# Designing a minibinder for a helical site on a DUF222 protein

A binding site made of hydrophobic side chains interspersed with charges poses a double problem: a binder must cover the nonpolar surface while leaving each charge either paired or in water. The target here, a DUF222 domain-containing protein from Rhodococcus sp. 114MFTsu3.1, presents such a site on a largely helical surface.

Target sequence: MLMGDEGSGTAVDDSAVGDAAVGDAAVDSTGSVLPIEAAYLAQVVATLERQVEILSRMNMRGASTADQRAVLVRTEAVTRSLFGQSHTWLADLMDLRGLDDIWGSVPDALAVLLRISRRRAGQRIRLAETLGTRTAMTGERLAPELPATAAAAQEGVLDEEPQEVIRKFFRRLGSKSDVETRASAERQLAQLARELGPDEFAAAA

Starting minibinder, 81 residues: SESIEEMVERFKRIARTDPPEAKKLAERIVEKAEKSSSLSEEQKSALQLLSLILESGFSEDEEDWRFVSEIIIRIFKRLLQ

Backbone model:
């Protein structure tokens, strides 16, 4: 019984299923969350999965090397953007206690759910607590603790390592500096970390 | 006397091989740059960030130091523009 034997059969061009309205639902940053039907959410995720599957079946050797580089760069940014967005998704799930009925502690539950090590789950939780959009007791949406870093991560221009280094920096710094000094430092660090993110070989020359 | 530019070049050479000495050198660069009377607002902000980094203890974690030293080098570039 071969589960991976899908072959390079007749690919489907079902990209029209996801309309442009999906992007518009995500632009509201005021803390106002648009209602989402469960079926629509599942459809959006399934559409993403279908596009990834289509890409996996393409023979990139049929494109120019310039196009191959472009695909590599753009898909890397999508991967990073999904990781950056996940900080809010995980923070919301934890705030709603949505992991409490799975297994053990929250890190144990996340590790089981995502099939990652417990150490890795702990790292994801700490990043989510720092970089995810927060929610006040009143239900009001609050900016992340490190908003410039969170924005860079969500844009897909920031690798995971810079996020962890910046998180540790501000944890070590504690409350030693006033609010404006901390905000200025974070904006500068996030900008510098963008420069250390994805580099193109041509830009290095 | 050694210029800030010369000190920065020396920092780049030792950043990976001698982190404690590189950190001391970075501290001396900050002290020398702070004595300048014509810093732009951007240069003042860069020096403030550099001071915070050097106080944080980043240099004690070898894995973090690789990334942190690259950040410091880029801050130096902003300082010298």
């Amino acid at each position: 019984m071969l589960m991976g034997d899908e072959g390079s059969g007749t690919a489907v061009d079902d990209s029209a299923v996801g309309d442009a309205a999906v992007g518009d639902a995500a632009v509201d940053s005021t803390g106002s969350v648009l209602p989402i039907e469960a079926a629509y959410l599942a459809q959006v995720v399934a559409t993403l999965e279908r596009q990834v599957e289509i890409l996996s079946r393409m023979n990139m050797r049929g494109a120019s090397t310039a196009d191959q580089r472009a695909v590599l760069v753009r898909t890397e940014a999508v991967t990073r953007s999904l990781f950056g967005q996940s900080h809010t998704w995980l923070a919301d799930l934890m705030d709603l206690r949505g992991l409490d009925d799975i297994w053990g502690s929250v890190p144990d539950a996340l590790a089981v759910l995502l099939r990652i090590s417990r150490r890795r789950a702990g790292q994801r939780i700490r990043l989510a607590e720092t970089l995810g959009t927060r929610t006040a007791m009143t239900g009001e949406r609050l900016a992340p603790e490190l908003p410039a870093t969170a924005a860079a991560a969500q844009e897909g221009v920031l690798d995971e390592e810079p996020q962890e280094v910046i998180r540790k920096f501000f944890r070590r710094l504690g409350s030693k500096s006033d609010v404006e000094t901390r905000a200025s430092a974070e904006r500068q660090l996030a900008q510098l970390a963008r420069e250390l993110g994805p580099d193109e070989f041509a830009a290095a020359a | 006397s050694e210029s800030i530019e010369e000190m920065v070049e020396r920092f780049k050479r030792i950043a990976r091989t001698d982190p404690p000495e590189a950190k001391k050198l970075a501290e001396r660069i900050v002290e020398k740059a702070e004595k300048s009377s014509s810093l732009s607002e951007e240069q003042k902000s860069a020096l403030q960030l550099l001071s915070l980094i050097l106080e944080s203890g980043f240099s004690e974690d070898e894995e973090d130091w690789r990334f942190v030293s690259e950040i410091i080098i880029r801050i130096f570039k902003r300082l010298l523009q």

Binder helices 3 and 4 and their connecting loop meet the target's nonpolar V165, F169, L189, L192 and L196 and its charged K168, R172 and E195. All structures and outcomes are computed, and none is confirmed by experiment. Each mutant is made from the running best, initially the starting design, and its substitutions are carried forward only if it improves on that design.

## L49M+D64K+R78P

L49, in binder helix 3, rests against target A185, Q188 and L189. In helix 4, D64 forms salt bridges with target K168 and R172, while R78 touches L192 and pairs with E195. With L49M+D64K+R78P on the binder, predicted affinity falls far below that of the running best.

No reliable binding geometry emerges. Proline may distort the helix, and lysine may repel the target's positive charges, but their effects cannot be separated from that of the methionine.

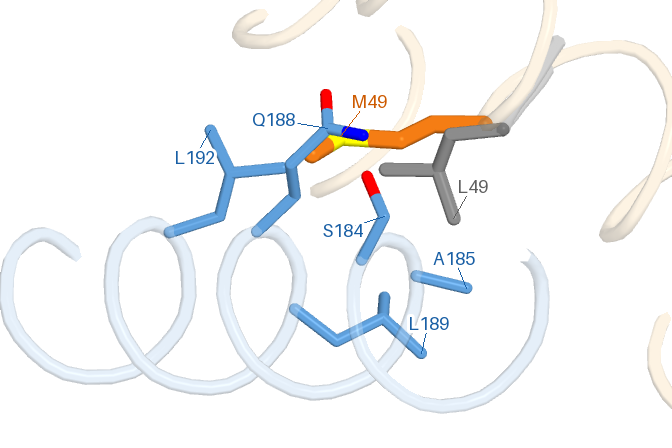
L49M laid onto the earlier pose, with the old side chain gray, the new one orange, and target residues including A185, Q188 and L189 blue. In every panel, a dashed line is a polar contact in that particular model; a bond that most other predictions lack is treated as absent in the text.

## L49Y+I53M+I75F

Binder L49 contacts target A185, Q188 and L189, its helix 3 neighbor I53 meets F169, and I75 in helix 4 meets L192. Applied to the running best, L49Y+I53M+I75F is predicted to disfavor binding strongly.

The mutant cannot be placed on the target with confidence. The added rings may crowd the interface, although no single substitution can be blamed.

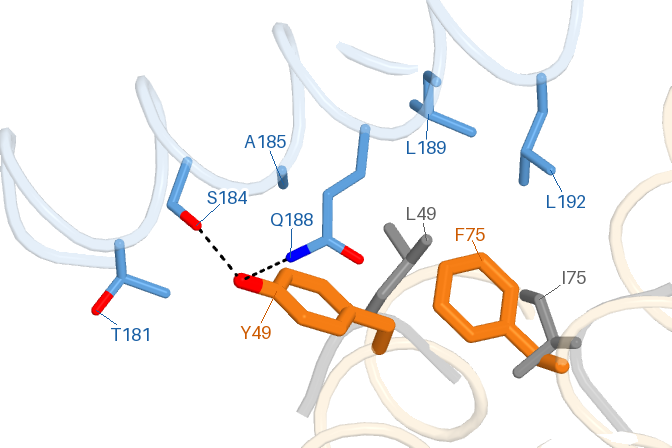
L49Y and I75F near target A185, Q188, L189 and L192.

## I53Y

Here binder I53, which lies against target F169, changes alone. There is reason to expect that I53Y makes binding weaker.

The tyrosine still meets F169 and also reaches target L189, so the contacts do not explain the decline.

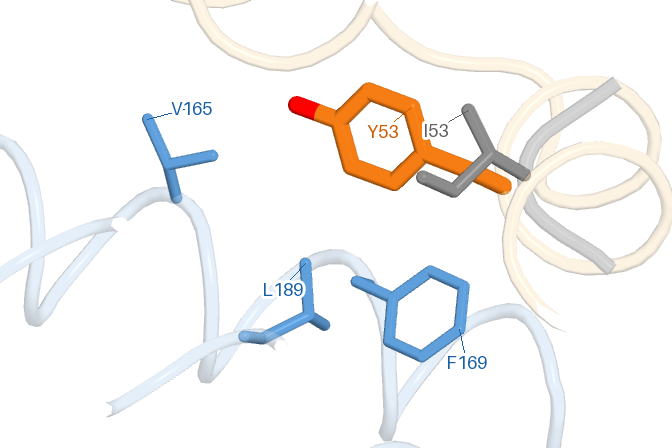
I53Y with target V165, F169 and L189.

## D64E

This substitution lengthens the binder acid that pairs with target K168 and R172. The predicted outcome of D64E is a complex of essentially unchanged stability.

Glutamate lies against K168 and keeps that salt bridge, but no longer pairs with R172. This suggests that the R172 pairing is dispensable, or that the new packing offsets its loss.

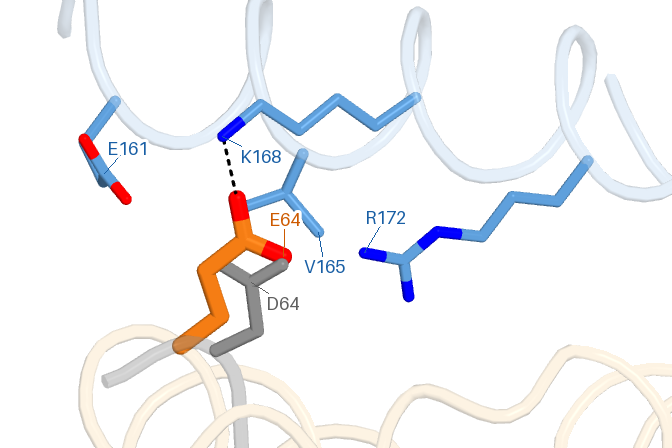
D64E with target E161, V165, K168 and R172.

## I53P+F58Y+R78S

Binder I53 touches target F169, the loop residue F58 covers V165 and F169, and R78 engages L192 and E195. The mutant I53P+F58Y+R78S has much lower predicted affinity than the running best.

Its position on the target is uncertain. Proline lacks the amide hydrogen that a helix needs and plausibly disrupts helix 3, though the other substitutions may contribute.

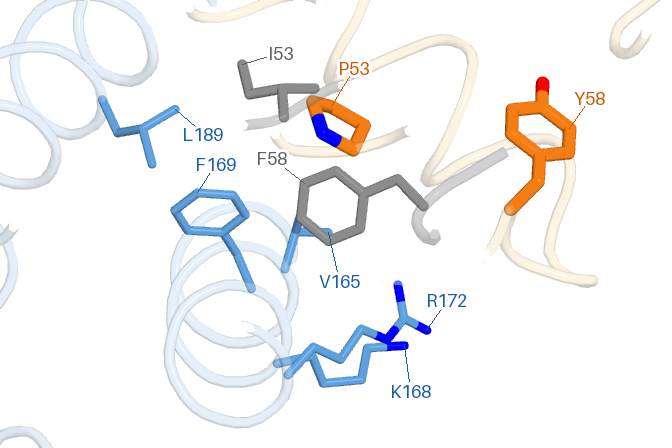
F58Y and I53P laid onto the earlier pose, near target V165, F169 and R172.

## I71T

I71, in binder helix 4, sits against target L189. Introduced into the running best, I71T is expected to disfavor binding.

Threonine only grazes target L189 and L192. Nearby, binder E70 leaves L196, R74 loses its salt bridge with E195, and R78 leaves L192. A smaller, polar side chain here appears to loosen a whole stretch of the helix from the target.

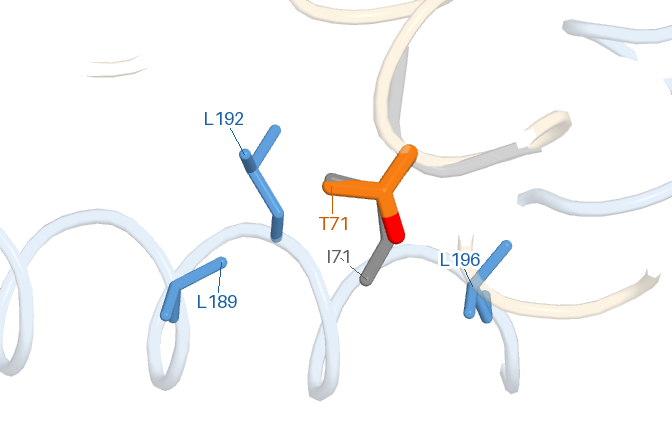
I71T with target L189, L192 and L196.

## R74F

R74, in binder helix 4, lies along target E195 and L196 and forms a salt bridge with E195. Weaker binding is to be expected from R74F.

Phenylalanine contacts target L192, E195 and F201, but the salt bridge disappears and binder E70 leaves L196. The new nonpolar contacts apparently fail to repay those losses.

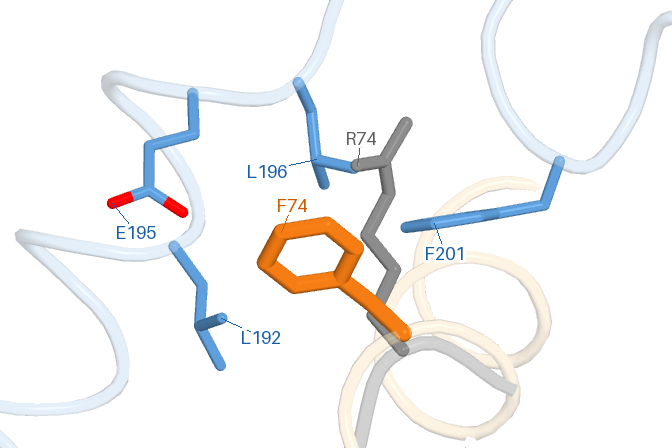
R74F with target L192, E195, L196 and F201.

## R74Y

The same binder arginine, paired with target E195 and touching L196, now becomes tyrosine. The computed outcome of R74Y is a less stable complex.

Tyrosine meets target L192 and L196 and hydrogen-bonds to E195, while binder E70 and R78 lose contact with L196 and L192, respectively. Together, the aromatic mutants suggest that a flexible, positive side chain suits this position better than a ring.

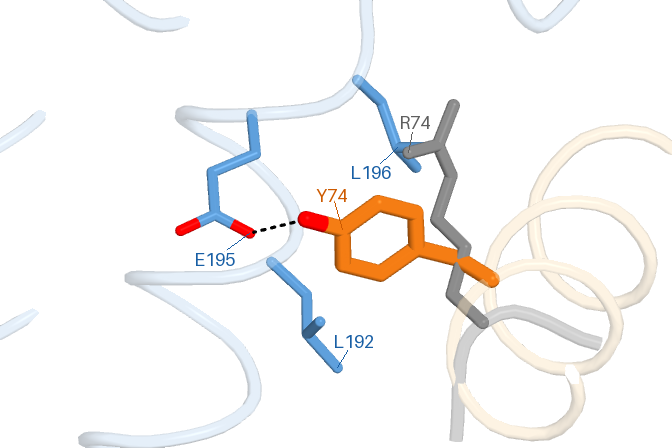
R74Y with target L192, E195 and L196.

## D64A

Alanine removes the binder carboxylate that pairs with target K168 and R172. With D64A on the binder, predicted affinity rises, and this mutant becomes the running best.

The alanine only brushes target E161 and V165. Elsewhere, binder S45 gains a hydrogen bond to S184, S56 gains a backbone hydrogen bond to R172, and F58 meets K168. The small side chain may let the binder settle more favorably, and the former salt bridges may scarcely have repaid the cost of shedding water.

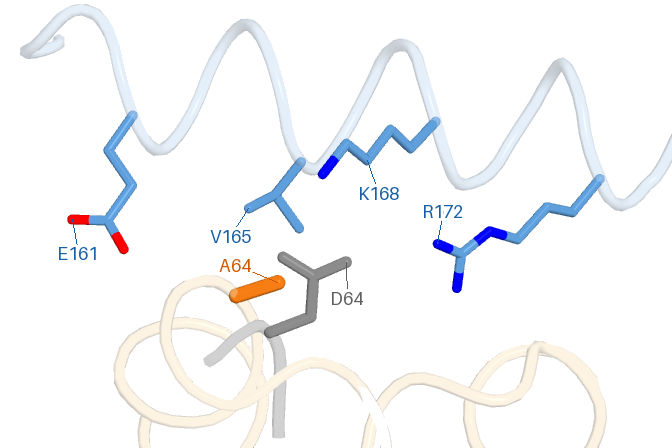
D64A with target E161, V165, K168 and R172.

## V68L

V68, in binder helix 4, makes only glancing contact with target V165. Applied to the running best, V68L is predicted to favor binding, and it is carried forward with D64A.

Leucine rests against V165, probably filling space that valine leaves open. Binder A64 also settles onto V165, and E63 comes against the like-charged target E161. The gain survives the loss of contacts from binder L52 to F169 and R74 to L192, and of the salt bridge from D61 to R172.

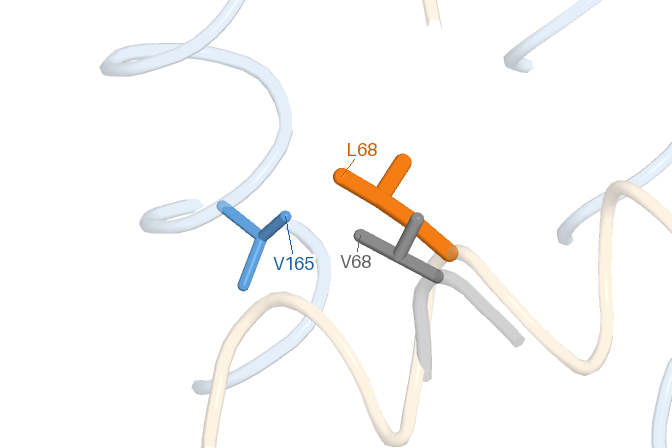
V68L beside target V165.

## R66N

R66, in binder helix 4, forms a salt bridge with target E161. There is reason to expect that R66N makes binding neither stronger nor weaker.

Asparagine has no lasting contact with the target, while binder G57 gains a backbone hydrogen bond to R172. The salt bridge seems to contribute little, or to be readily compensated.

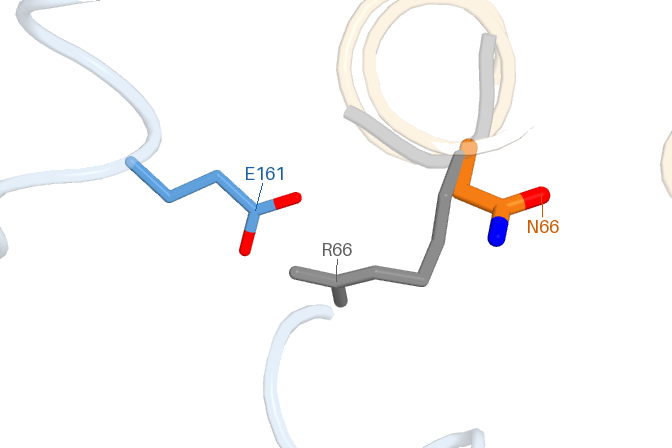
R66N beside target E161.

## F67L+L68I+I71V

On binder helix 4, F67 touches target P162, V165, I166, A193 and L196, L68 meets V165, and I71 now spans L189, L192, A193 and L196. The modelled outcome of F67L+L68I+I71V is a destabilized complex.

L67 gains target E161 but loses I166 and A193, I68 keeps V165, and V71 retains only L192. Binder L52 and D61 recover their earlier contacts, while E63 and A64 lose theirs. Thinner hydrophobic packing is a likely cause, though the individual effects are unresolved.

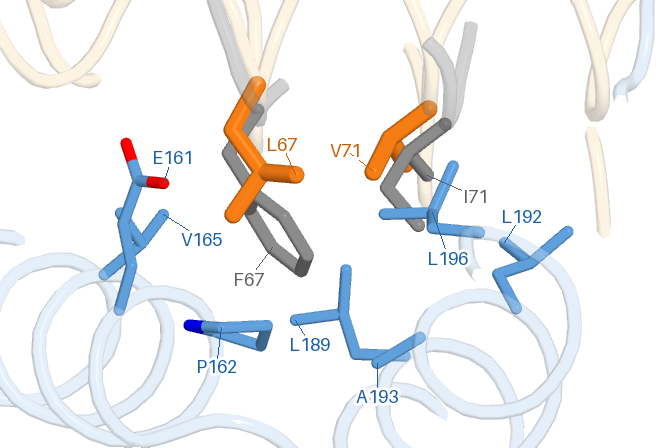
F67L and I71V near target P162, V165, L189, L192 and L196.

## I71R

This substitution puts a charge at binder I71, amid target L189, L192, A193 and L196. For I71R, computed affinity drops sharply relative to the running best.

Arginine keeps L192 and forms a salt bridge with target E200, but abandons the other nonpolar partners. Binder F67 also leaves L196, R78 leaves L192, and A46 loses its backbone hydrogen bond to Q188. New contacts from binder Q48 and G57 do not compensate. As with threonine, lost hydrophobic packing probably dominates.

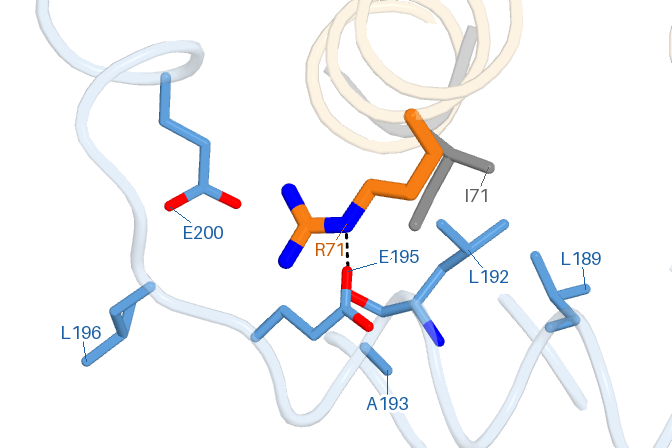
I71R with target L189, L192, A193, L196 and E200.

## D61G+E70K+I75E

D61, in the binder loop, pairs with target K168, while E70 and I75 in helix 4 touch L196 and L192, respectively. Made in the running best, D61G+E70K+I75E is expected to disfavor binding severely.

No dependable arrangement of the complex is found. Placing a carboxylate against L192 may be costly, as may removing the loop's salt bridge, but neither change is tested alone.

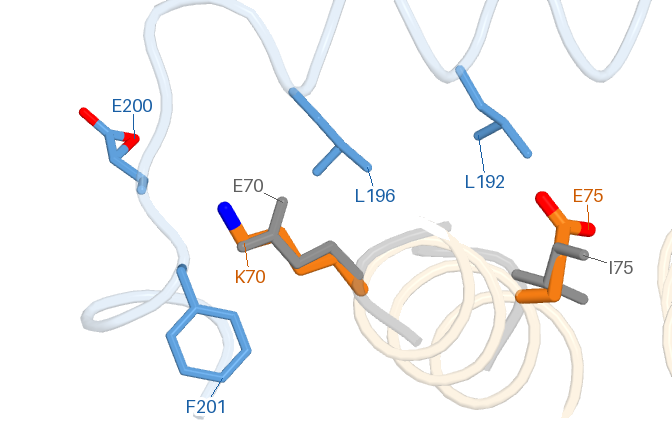
E70K and I75E with target L192, L196, E200 and F201.

## E63N

E63, in binder helix 4, lies against target E161, bringing negative charges close together. Binding is expected to be about as strong with E63N as without it.

Asparagine keeps the contact without the charge, and binder R74 gains a salt bridge with target E200. The apparent repulsion therefore seems to cost little.

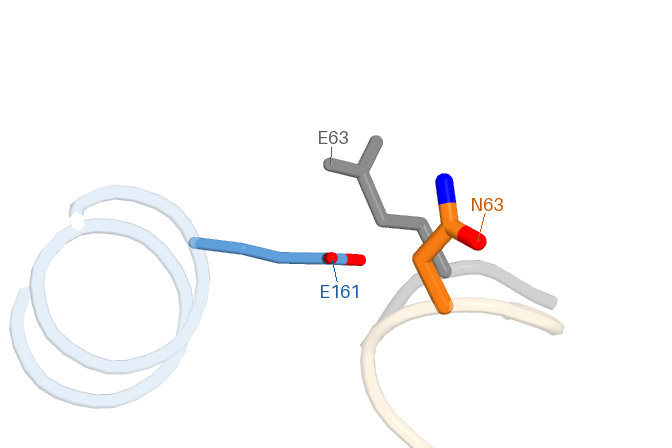
E63N beside target E161.

## S56A+E63T+E70R

S56, in binder helix 3, touches target F169 and makes a backbone hydrogen bond to R172. Binder E63 adjoins E161, and E70 rests on L196. The predicted outcome of S56A+E63T+E70R is a more stable complex, making this mutant the running best.

A56 preserves the serine's contacts, T63 stays against E161, and R70 reaches target F201 as well as L196. Binder L52 gains L173, G57 makes a backbone hydrogen bond to R172, and R74 exchanges its L196 contact for a salt bridge with E200. A positive charge at position 70 may suit this acidic end of the site, and E63N suggests that neutralizing position 63 is insufficient, but credit belongs to the combination.

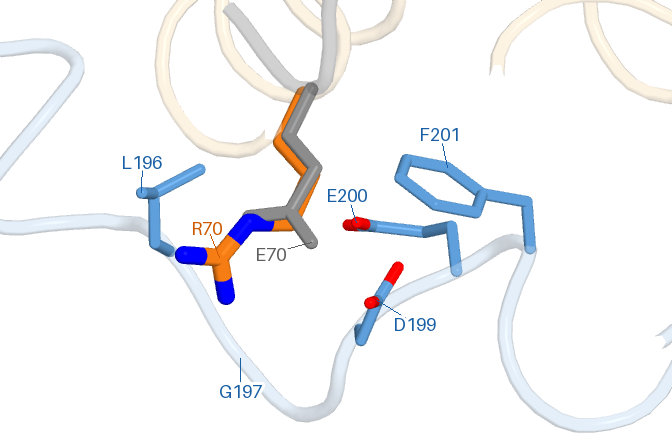
E70R with target L196, D199, E200 and F201.

## L49T

Binder L49 still lies across target A185, Q188 and L189. There are grounds to expect that L49T weakens binding.

Threonine keeps A185 and Q188 and adds a hydrogen bond to Q188, but no longer reaches L189. Binder I71 also loses L189 and A193. The polar bond seems a poor exchange for leucine's reach into the hydrophobic surface.

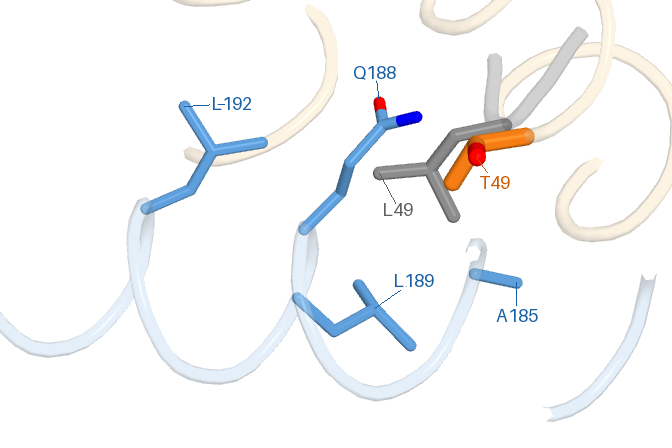
L49T with target A185, Q188, L189 and L192.

## E5A+R74K+R78I

E5, in binder helix 1, has no persistent target contact. R74 lies against target E195, hydrogen-bonds to its backbone and pairs with E200, while R78 touches L192 and pairs with E195. Applied to the running best, E5A+R74K+R78I is predicted to be binding-neutral, and it is not retained.

A5 remains unengaged, K74 lies along E195 and L196, and I78 only skims L192. Binder R70 trades F201 for a salt bridge with E200, and S45 loses its hydrogen bonding to Q188. The original salt bridges appear replaceable here, perhaps because R70 compensates.

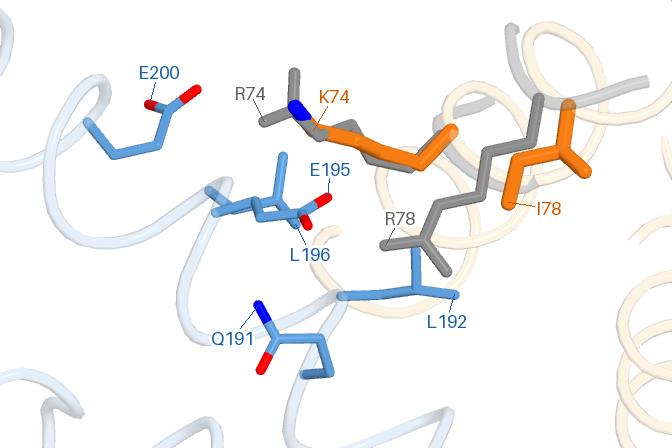
R74K and R78I with target L192, E195, L196 and E200.

## What this target wants from a binder

The best design overall carries S56A+E63T+D64A+V68L+E70R. It is predicted to bind far better than the starting design, and its interface is modelled with confidence.

Final sequence: SESIEEMVERFKRIARTDPPEAKKLAERIVEKAEKSSSLSEEQKSALQLLSLILEAGFSEDETAWRFLSRIIIRIFKRLLQ

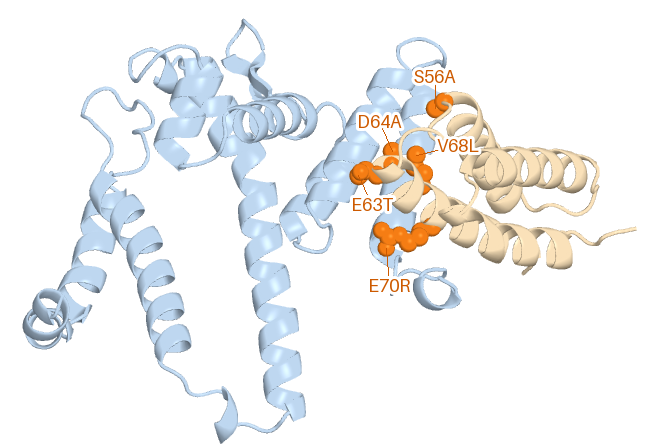
The final complex, with the target pale blue, the binder pale orange, and side chains that differ from the start as orange spheres.

The predictions favor a closely fitted hydrophobic face. On binder helix 3, leucine at 49 reaches target L189, while L52, I53, A56 and the loop's F58 gather around F169. On helix 4, F67 and L68 cover target V165, I71 spans L189, L192, A193 and L196, and I75 adds to the cover of L192. Single substitutions support sizeable aliphatic side chains at 49, 53, 68 and 71, and alanine over an acid at 64.

At the edges, the predictions favor a flexible, positive side chain at binder position 74, near target E195 and E200, and possibly another at 70. Salt bridges from positions 64 and 66 appear expendable. The computed outcomes argue against polar or charged replacements in the hydrophobic face, tyrosine at 53, aromatic rings at 74 and, on evidence from combined mutants only, proline in the binding helices. A new hydrogen bond or salt bridge is not expected to repay the loss of central hydrophobic packing.